# Binder mutations against a Pseudomonas DUF4142 domain-containing protein

Target sequence: MSRHFTPRGAMLWLLLFFATPLLAAPKVDPQTFVEQAVAARVADIQAAQLALRQSQSADVKTFAQQVIDHHPRENADLQAFARSRTVEVPADEDLLAQAEAELRELAGDNFDALYADWQMRRYENSLALYTDAAEQGDEELQAFARAKLPVLKHHLQMARMLTRAHPLS

Starting minibinder: SEEEEERAAREAERAVEELRSRGLDEELERLREKVRGADSPLAILVQIYILAFRLGVDNDEFAAKVKSPA

The two are predicted to dock like this:
Amino acid sequence: MSRHFTPRGAMLWLLLFFATPLLAAPKVDPQTFVEQAVAARVADIQAAQLALRQSQSADVKTFAQQVIDHHPRENADLQAFARSRTVEVPADEDLLAQAEAELRELAGDNFDALYADWQMRRYENSLALYTDAAEQGDEELQAFARAKLPVLKHHLQMARMLTRAHPLS
Amino acid sequence: SEEEEERAAREAERAVEELRSRGLDEELERLREKVRGADSPLAILVQIYILAFRLGVDNDEFAAKVKSPA
């Protein structure tokens, strides 16, 4: 009888499985989403500013300028969302340090090819993050992320066109 | 490559035609001044896509028309 009472560990596992409010819990956490989204946007703007300084190619500069021009609105929307959810935004110093580390990949010959590939991969990751949030976040996160999908798709398409013009080799 | 430049040139031409069909001739004329520094058909195409996006043209719909002959 006591052996079929199940060890405390086994009973806890069964209770965790059945006691978990799977119906109410979102699969994408708003705190993690905001942290990742803000960090990605900071890296994007830093890379775009570098591209304006280093590239001699009109298409690269045009793309980078568009990223910079959209940044204030994207940042304001993320800050407002974070505030409405009582989610903390990472400190500016940490965000800048992370961005500088990620920009080291742009050090090297053929800046335009490195930048195009780097930016394409980042927008692919951002589109995946926002798509997951739009499908598996809570109601407010779903609405926020879904509204941003068109601008992310646009940026990704532009970055892909840049990789056609400036291929890695 | 020369093949890629030719494809980009055809796409740019179709993109201009699509914006004209939407009545955006004046915006296209302002764009002509901006692209004077562009070195390639892809650079021009990037500018046209950016303009279309700012004007609220659906990105997937626009891309489909640009990549396919009418």
């Amino acid at each position: 009888m006591s052996r079929h009472f199940t060890p405390r560990g086994a009973m806890l596992w069964l209770l965790l499985f059945f006691a978990t409010p799977l119906l109410a819990a979102p699969k994408v956490d708003p705190q993690t989403f905001v942290e990742q989204a803000v960090a990605a946007r900071v890296a994007d703007i830093q890379a775009a500013q570098l591209a304006l300084r280093q590239s001699q190619s009109a298409d690269v500069k045009t793309f980078a300028q568009q990223v910079i021009d959209h940044h204030p609105r994207e940042n304001a929307d993320l800050q407002a969302f974070a505030r409405s959810r009582t989610v903390e935004v990472p400190a500016d110093e940490d965000l800048l340090a992370q961005a500088e580390a990620e920009l080291r990949e742009l050090a090297g010959d053929n800046f335009d090819a490195l930048y195009a590939d780097w930016q394409m991969r980042r927008y692919e990751n951002s589109l995946a993050l926002y798509t997951d949030a739009a499908e598996q976040g809570d109601e407010e996160l779903q609405a926020f992320a879904r509204a941003k999908l068109p601008v992310l798709k646009h940026h990704l398409q532009m970055a892909r066109m840049l990789t056609r013009a400036h291929p890695l080799s | 490559s020369e093949e890629e430049e030719e494809r980009a040139a055809r796409e740019a031409e179709r993109a201009v035609e699509e914006l004209r069909s939407r009545g955006l001739d004046e915006e296209l004329e302002r764009l002509r001044e901006k692209v004077r520094g562009a070195d390639s058909p892809l650079a021009i195409l990037v500018q046209i896509y950016i303009l279309a996006f700012r004007l609220g043209v659906d990105n997937d719909e626009f891309a489909a028309k640009v990549k396919s002959p009418a």

All structures and binding outcomes here were computed, not measured.

## Ile50Phe + Lys67Tyr

Binder Ile50 rested on target Gln66, while binder Lys67 grazed target Gln157. With both mutated, predicted binding was weaker, so the starting sequence remained the working design. No reliable pose emerged. Phenylalanine may have been too bulky, though the tyrosine could also have been responsible.

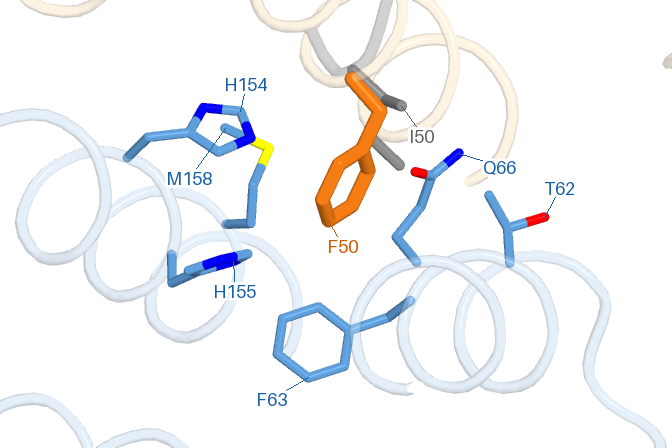
Ile50Phe near target Thr62, Phe63, Gln66 and Met158, with the old side chain gray, the new one orange and target residues blue. The close-ups each come from a single predicted structure, whose polar contacts are dashed; some don't hold up in repeat predictions, and the text doesn't count them.

## Glu4Asp + Leu45Lys

Binder Glu4 formed a salt bridge with target Arg164, and binder Leu45 lay against target Met161. Computed binding went down sharply, leaving no dependable pose. Aspartate keeps the charge but shortens its reach, while lysine puts a charge into a hydrophobic contact. Either could have hurt.

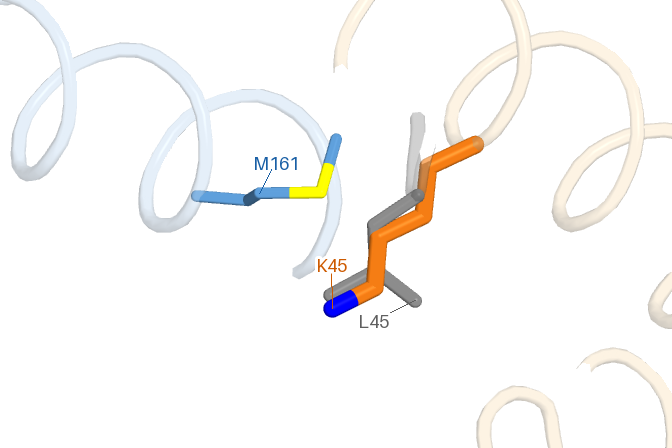
Leu45Lys beside target Met161.

## Leu42Ser + Gln47His

Binder Leu42 touched target Met161 and Ala165, and binder Gln47 hydrogen-bonded to target Thr62. This candidate was predicted to bind far better and became the working design.

Ser42 sat against target Arg164 and Ala165, while His47 spread across target Ala58, Asp59 and Thr62. Binder Val46 gained target Asp59 and Leu162, and binder Tyr49 traded its contact with target Met158 for a backbone hydrogen bond to target His154. The smaller serine and the flat histidine ring may have let the binder's third helix seat better, but their contributions could not be separated.

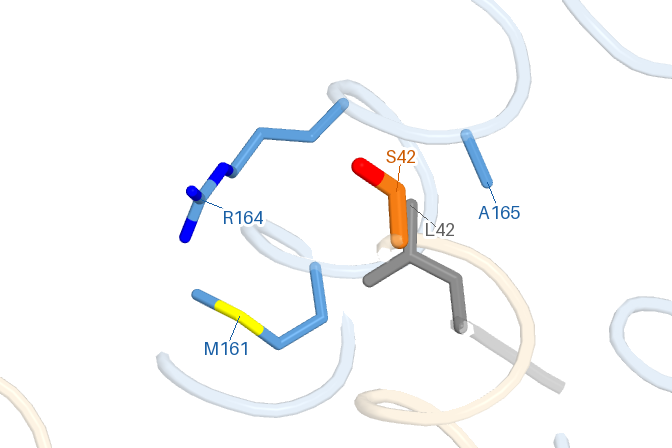
Leu42Ser with target Met161, Arg164 and Ala165.

## Asn59Tyr

In the binder's fourth helix, Asn59 leaned on target His154. Tyrosine here gave much lower predicted affinity, and the candidate was dropped. The ring reached target Lys153, His154 and Gln157, and binder Lys67 also settled against Gln157. These added contacts did not explain the loss, though a large ring may have fitted this edge poorly.

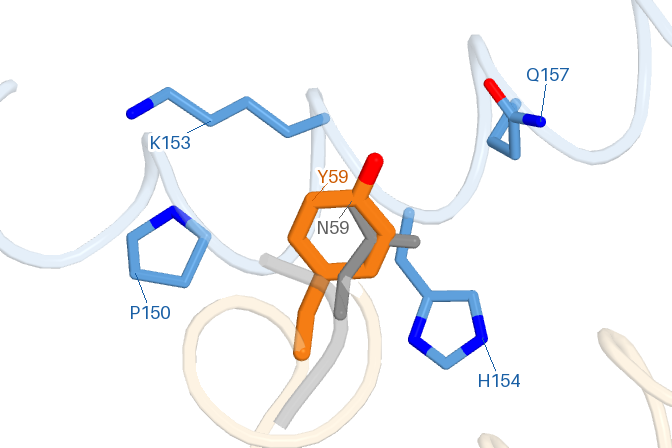
Asn59Tyr among target Pro150, Lys153, His154 and Gln157.

## Ala8Trp + Ser42Phe

Binder Ala8 only brushed target Arg164, while binder Ser42 contacted target Arg164 and Ala165. The pair was predicted to destabilize the complex greatly.

The binder shifted, with Trp8 on target Met161, Arg164 and Ala165, and Phe42 on target Asp59, Met161 and Leu162. Binder Val46 moved from target Asp59 and Met161 to Thr62. The aromatic rings probably crowded the same patch and displaced the helix.

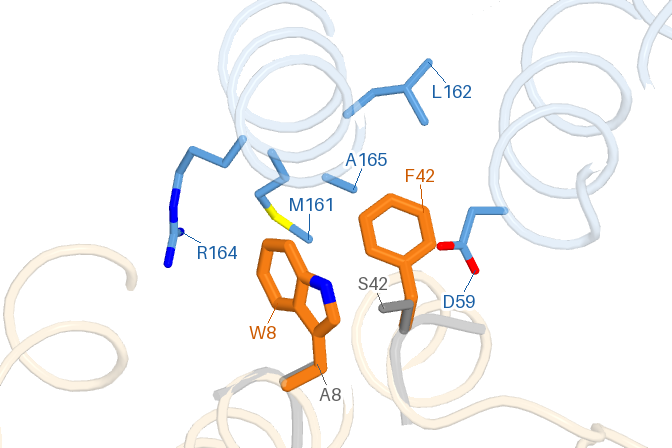
Ser42Phe and Ala8Trp near target Asp59, Met161, Leu162, Arg164 and Ala165, with the old binder overlaid on the new pose.

## Ala43Glu

Binder Ala43 sat against target Asp59. With glutamate in its place, predicted binding was far weaker and the pose became uncertain. A longer, negatively charged side chain beside an aspartate likely brought both crowding and repulsion.

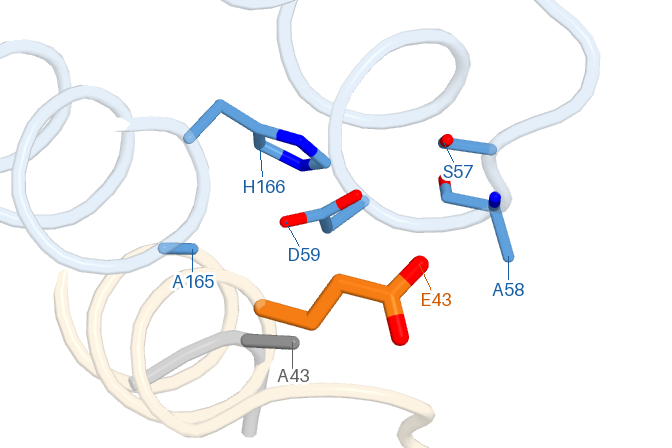
Ala43Glu overlaid on the earlier pose, near target Ser57, Ala58 and Asp59.

## Ser42Val + Phe53Lys

Binder Ser42 adjoined target Arg164 and Ala165. Binder Phe53 nestled among target Gln66, His70, Val151, His154, His155 and Met158, with a backbone hydrogen bond to His154. Computed binding fell steeply after the double mutation.

The binder adopted a different pose, with Val42 on target Gln66 and Lys53 on target Asp59 and His166. Losing the ring plausibly removed an anchor, although valine may have contributed.

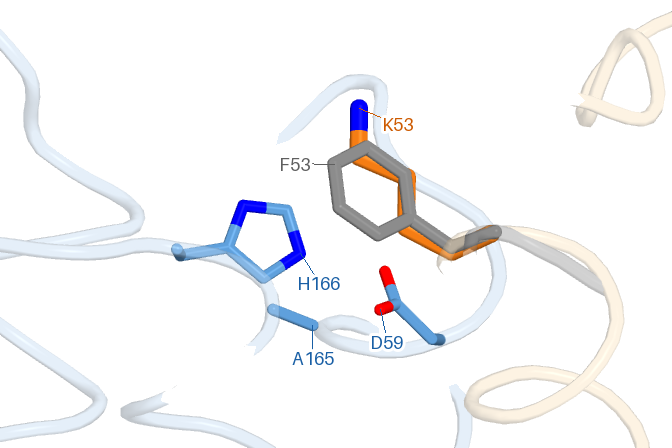
Phe53Lys near target Asp59, Ala165 and His166, with the old binder overlaid on the new pose.

## Ala8Val + His47Tyr

Binder Ala8 made glancing contact with target Arg164, and binder His47 covered target Ala58, Asp59 and Thr62. Predicted affinity was much lower for this combination. Val8 met Arg164, and Tyr47 hydrogen-bonded to Thr62 but lacked the Ala58 and Asp59 contacts. Histidine's broader coverage may have mattered, or the extra bulk at binder position 8 may have interfered.

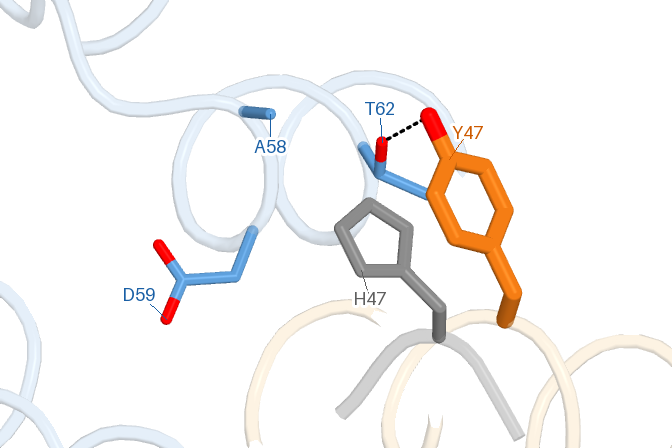
His47Tyr beside target Ala58, Asp59 and Thr62.

## Ala43Gly + Tyr49Asp

Binder Ala43 touched target Asp59. Binder Tyr49 lay along target Gln157 and Met161, its backbone hydrogen-bonded to target His154. The candidate was predicted to bind far worse, and no trustworthy pose was found. Glycine tends to loosen helices, and aspartate replaces a broad aromatic surface with a short, charged group, so both were plausible causes.

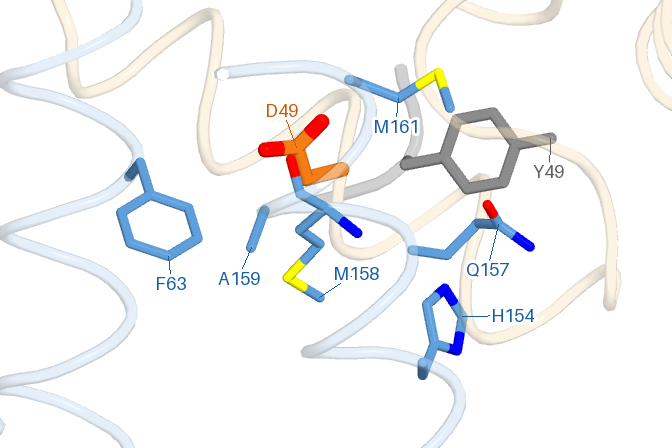
Tyr49Asp overlaid on the earlier pose, near target His154, Gln157, Met158 and Met161.

## Glu5Trp + Leu45Ile

Binder Glu5 skimmed target Arg164, and binder Leu45 rested on target Met161. Together the mutations made predicted binding much weaker.

The binder docked differently. Trp5 had no lasting target contact, and binder Ile45 only grazed the target's own Ile45 and Gln49. Isoleucine branches closer to the backbone than leucine, which may have spoiled the fit to Met161, but the tryptophan could not be ruled out.

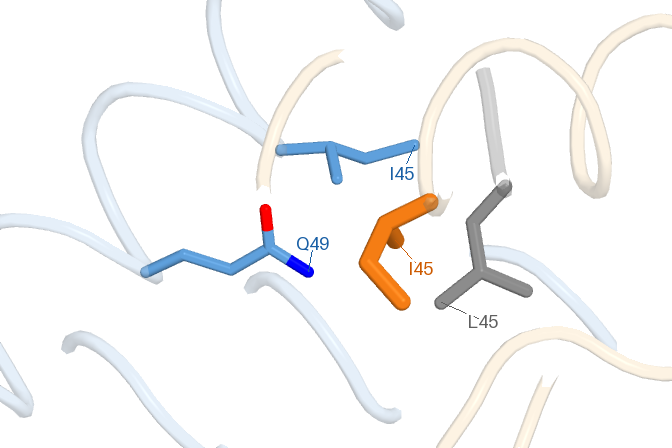
Leu45Ile near target Ile45 and Gln49, with the old binder overlaid on the new pose.

## Glu4Lys

This mutation reversed the charge of binder Glu4, the salt-bridge partner of target Arg164. Computed binding dropped heavily.

The pose shifted and Lys4 landed on target Ala165 and Pro167. Binder Ser42 left target Arg164 and Ala165 for Asp59, and binder Val46 lost target Leu162. As a lone mutation, it suggested that pairing an acid with Arg164 helped position the whole binder.

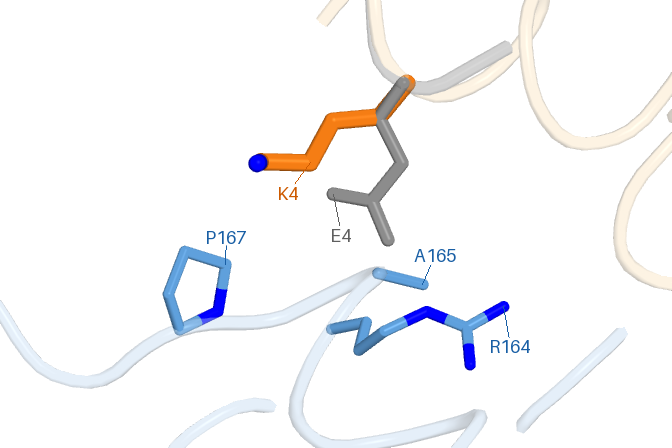
Glu4Lys near target Arg164, Ala165 and Pro167, with the old binder overlaid on the new pose.

## Glu4Gln + Ile50Arg

Binder Glu4 paired with target Arg164, while binder Ile50 now contacted target Thr62, Phe63, Gln66 and Met158. Mutating both was predicted to destabilize the complex severely, and no clear pose remained. Neutral glutamine cannot form a salt bridge, and arginine may have been too long and charged for a partly hydrophobic spot.

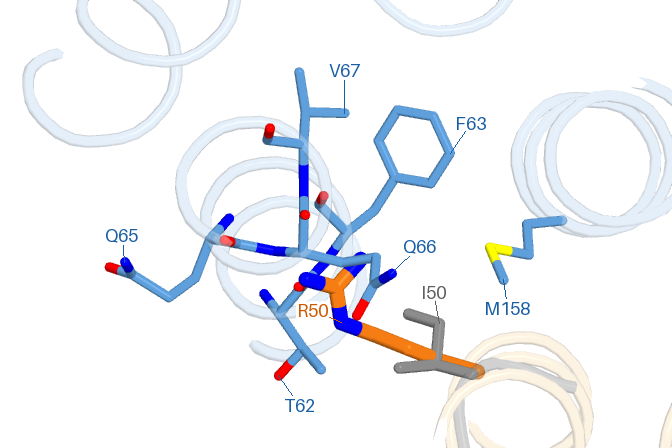
Ile50Arg overlaid on the earlier pose, near target Thr62, Phe63, Gln66 and Met158.

## Phe53Leu

Binder Phe53 occupied the site lined by target Gln66, His70, Val151, His154, His155 and Met158. Leucine alone left predicted affinity far lower, with no convincing pose. Hydrophobicity was apparently not enough: the site's histidines probably favored a broad, flat ring, which was also missing from the earlier lysine variant.

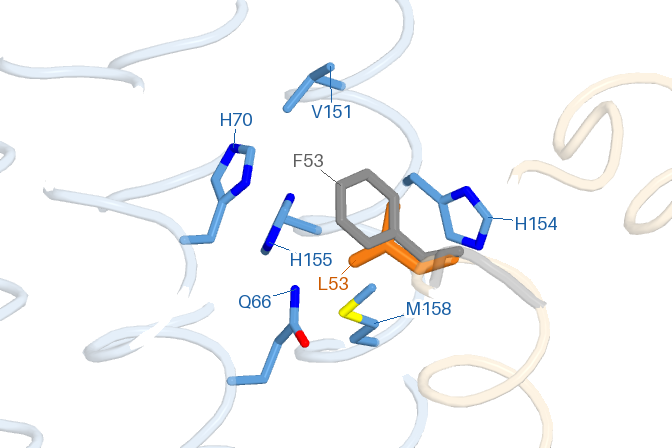
Phe53Leu overlaid on the earlier pose, among target His70, Val151, His154 and His155.

## Glu4Ala + Lys34Arg

Binder Glu4 bridged to target Arg164, and Lys34, in the binder's second helix, lightly touched target Thr62. This version was predicted to bind much worse and had no reliable pose. Removing the acid seemed the likelier cause, since the other mutation kept its charge at a marginal contact, but neither was tested alone.

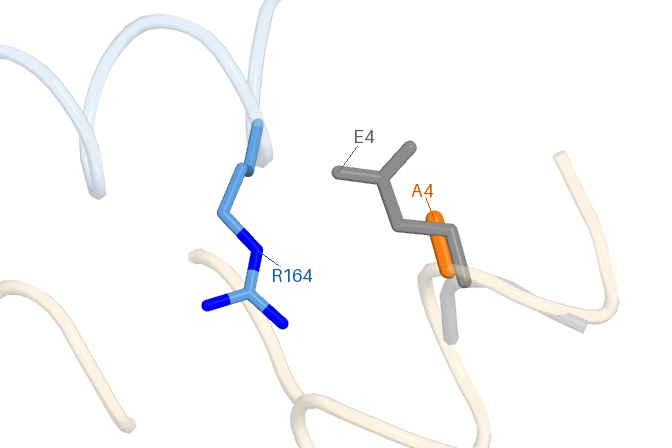
Glu4Ala overlaid on the earlier pose, beside target Arg164.

## Ala43Arg + Tyr49Leu

Binder Ala43 abutted target Asp59, and binder Tyr49 engaged target His154, Gln157 and Met161. Computed binding went down by a wide margin.

Arg43 touched target Asp59 and His166 without forming a salt bridge, and Leu49 kept only Met161. Binder His47 gained hydrogen bonds to target Thr62 and the Asp59 backbone, while binder Ser42 lost target Arg164. The new bonds apparently could not offset the missing ring, the bulky arginine, or both.

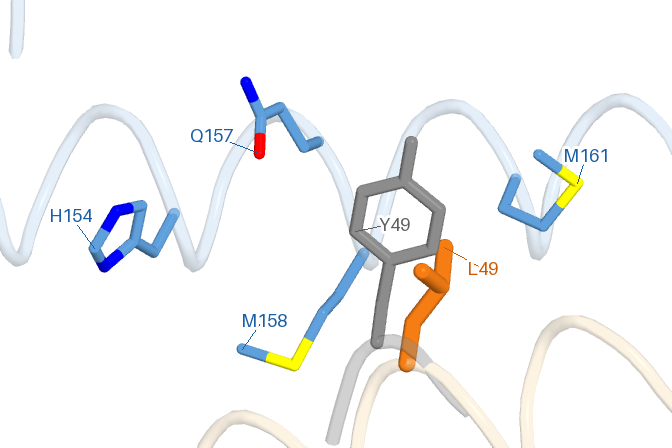
Tyr49Leu with target His154, Gln157, Met158 and Met161.

## Ile50Ala

Binder Ile50 pressed against target Thr62, Phe63, Gln66 and Met158. With alanine there, predicted binding was stronger, and this became the working design.

Ala50 only brushed Thr62, Gln66 and Met158. Binder Ser42 gained a hydrogen bond to target Arg164 and contact with target Met161, and binder Glu4 packed against Arg164. Lost were binder Glu11's salt bridge to Arg164, binder Phe53's contact with Met158 and binder Arg54's hydrogen bond to Gln66. Isoleucine may have slightly overfilled the space, which would fit the poorer predictions for candidates carrying phenylalanine or arginine here.

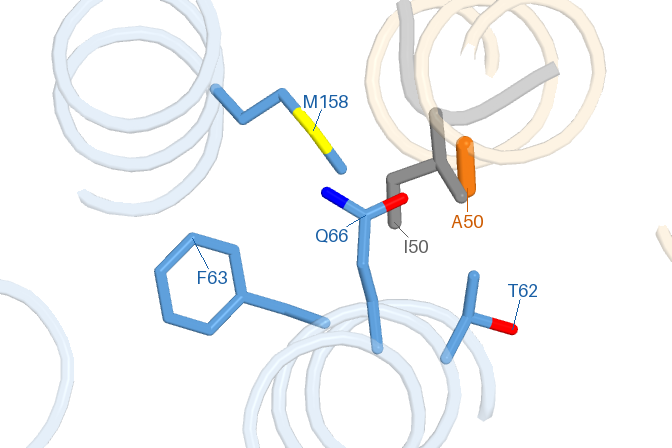
Ile50Ala beside target Thr62, Phe63, Gln66 and Met158.

## Leu45Phe + Val46Gln

Binder Leu45 lay on target Met161, and binder Val46 fitted against target Asp59, Met161 and Leu162. Predicted affinity came out far lower, without a dependable pose. A larger ring and a polar amide may each have disrupted close hydrophobic packing around Met161.

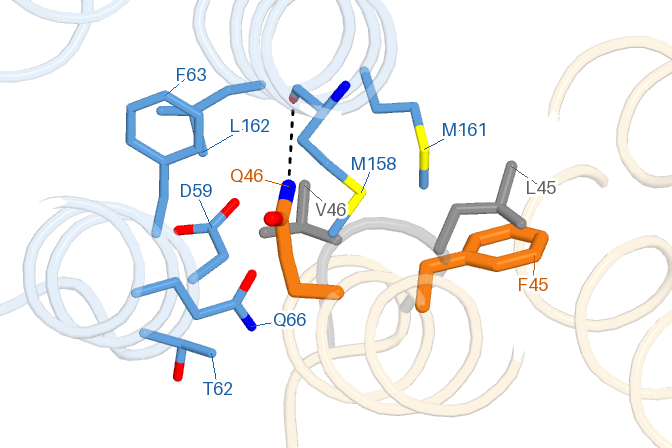
Val46Gln and Leu45Phe near target Asp59, Met158, Met161 and Leu162.

## Arg14His

Arg14, in the binder's first helix, had no persistent target contact. Computed binding was essentially unchanged, and the working design kept arginine. Histidine also stayed clear of the target, which probably explained the indifference.

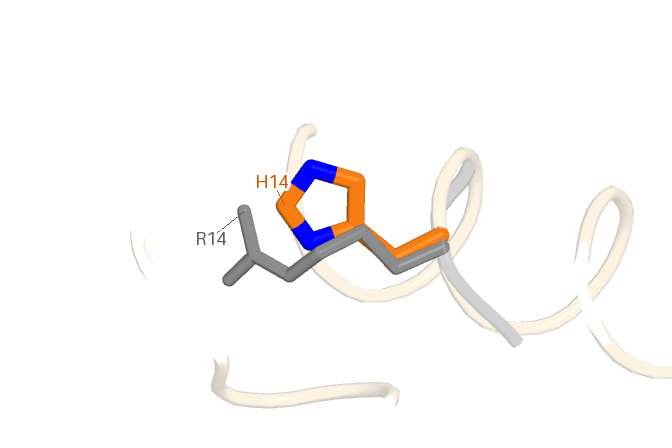
Arg14His, with no target residue close enough to draw.

## Leu24Phe + Asn59Thr

Binder Leu24 sat in a loop with no stable target contact, while binder Asn59 touched and hydrogen-bonded to target His154. The candidate was predicted to bind better, and both mutations were kept.

Phe24 remained off the interface. Thr59 stayed against His154 but hydrogen-bonded to the backbone of target Pro150 instead. A compact hydroxyl side chain may have suited this edge where bulky tyrosine had not, although an indirect effect of Phe24 remained possible.

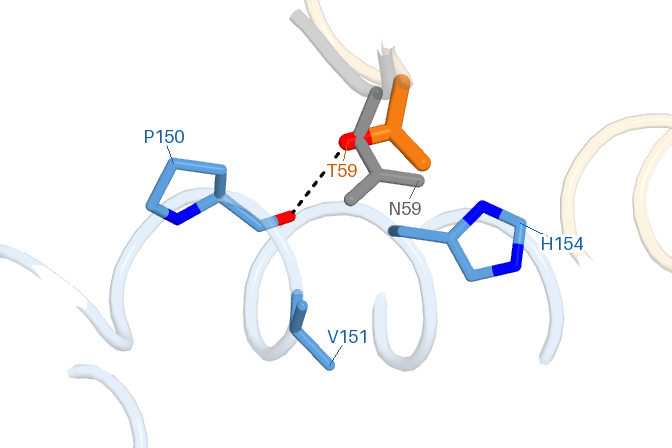
Asn59Thr with target Pro150, Val151 and His154.

## What the predictions favor

The best design carried Leu24Phe + Leu42Ser + Gln47His + Ile50Ala + Asn59Thr. Its interface was modelled confidently, and its predicted binding was far stronger than that of the starting design.

Final sequence: SEEEEERAAREAERAVEELRSRGFDEELERLREKVRGADSPSAILVHIYALAFRLGVDTDEFAAKVKSPA

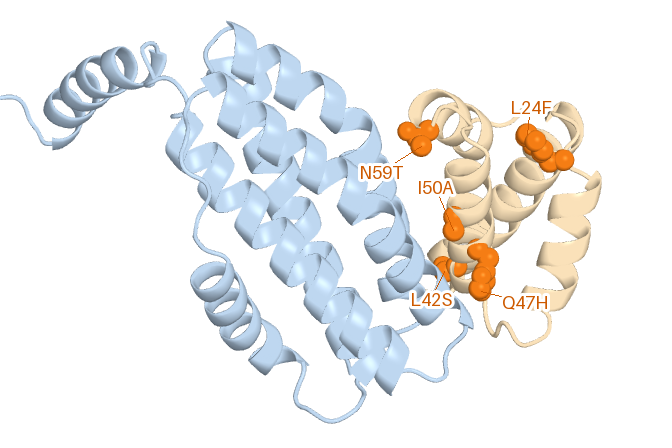
The whole final complex, with the target pale blue, the binder pale orange and side chains that differ from the start as orange spheres.

The binder's third helix carried most of the interface. The predictions favored aromatic Phe53 among target His70, Val151, His154 and His155, with Leu45, Val46 and Tyr49 around target Met161. They also favored small side chains at binder positions 42, 43 and 50: serine by target Arg164, alanine by target Asp59 and alanine by target Gln66.

Toward the edges, they preferred binder His47 across target Ala58, Asp59 and Thr62, binder Thr59 near the target Pro150 backbone, and acidic binder Glu4 by target Arg164, although the final model showed packing there without the salt bridge.

The clearest things to avoid, each predicted to weaken binding greatly on its own, were lysine at binder position 4, glutamate at 43, leucine at 53 and tyrosine at 59. Preferences at binder positions 42, 45, 46, 47 and 49 rested on paired mutations and were less certain. Overall, the predictions favored a close fit over extra bulk.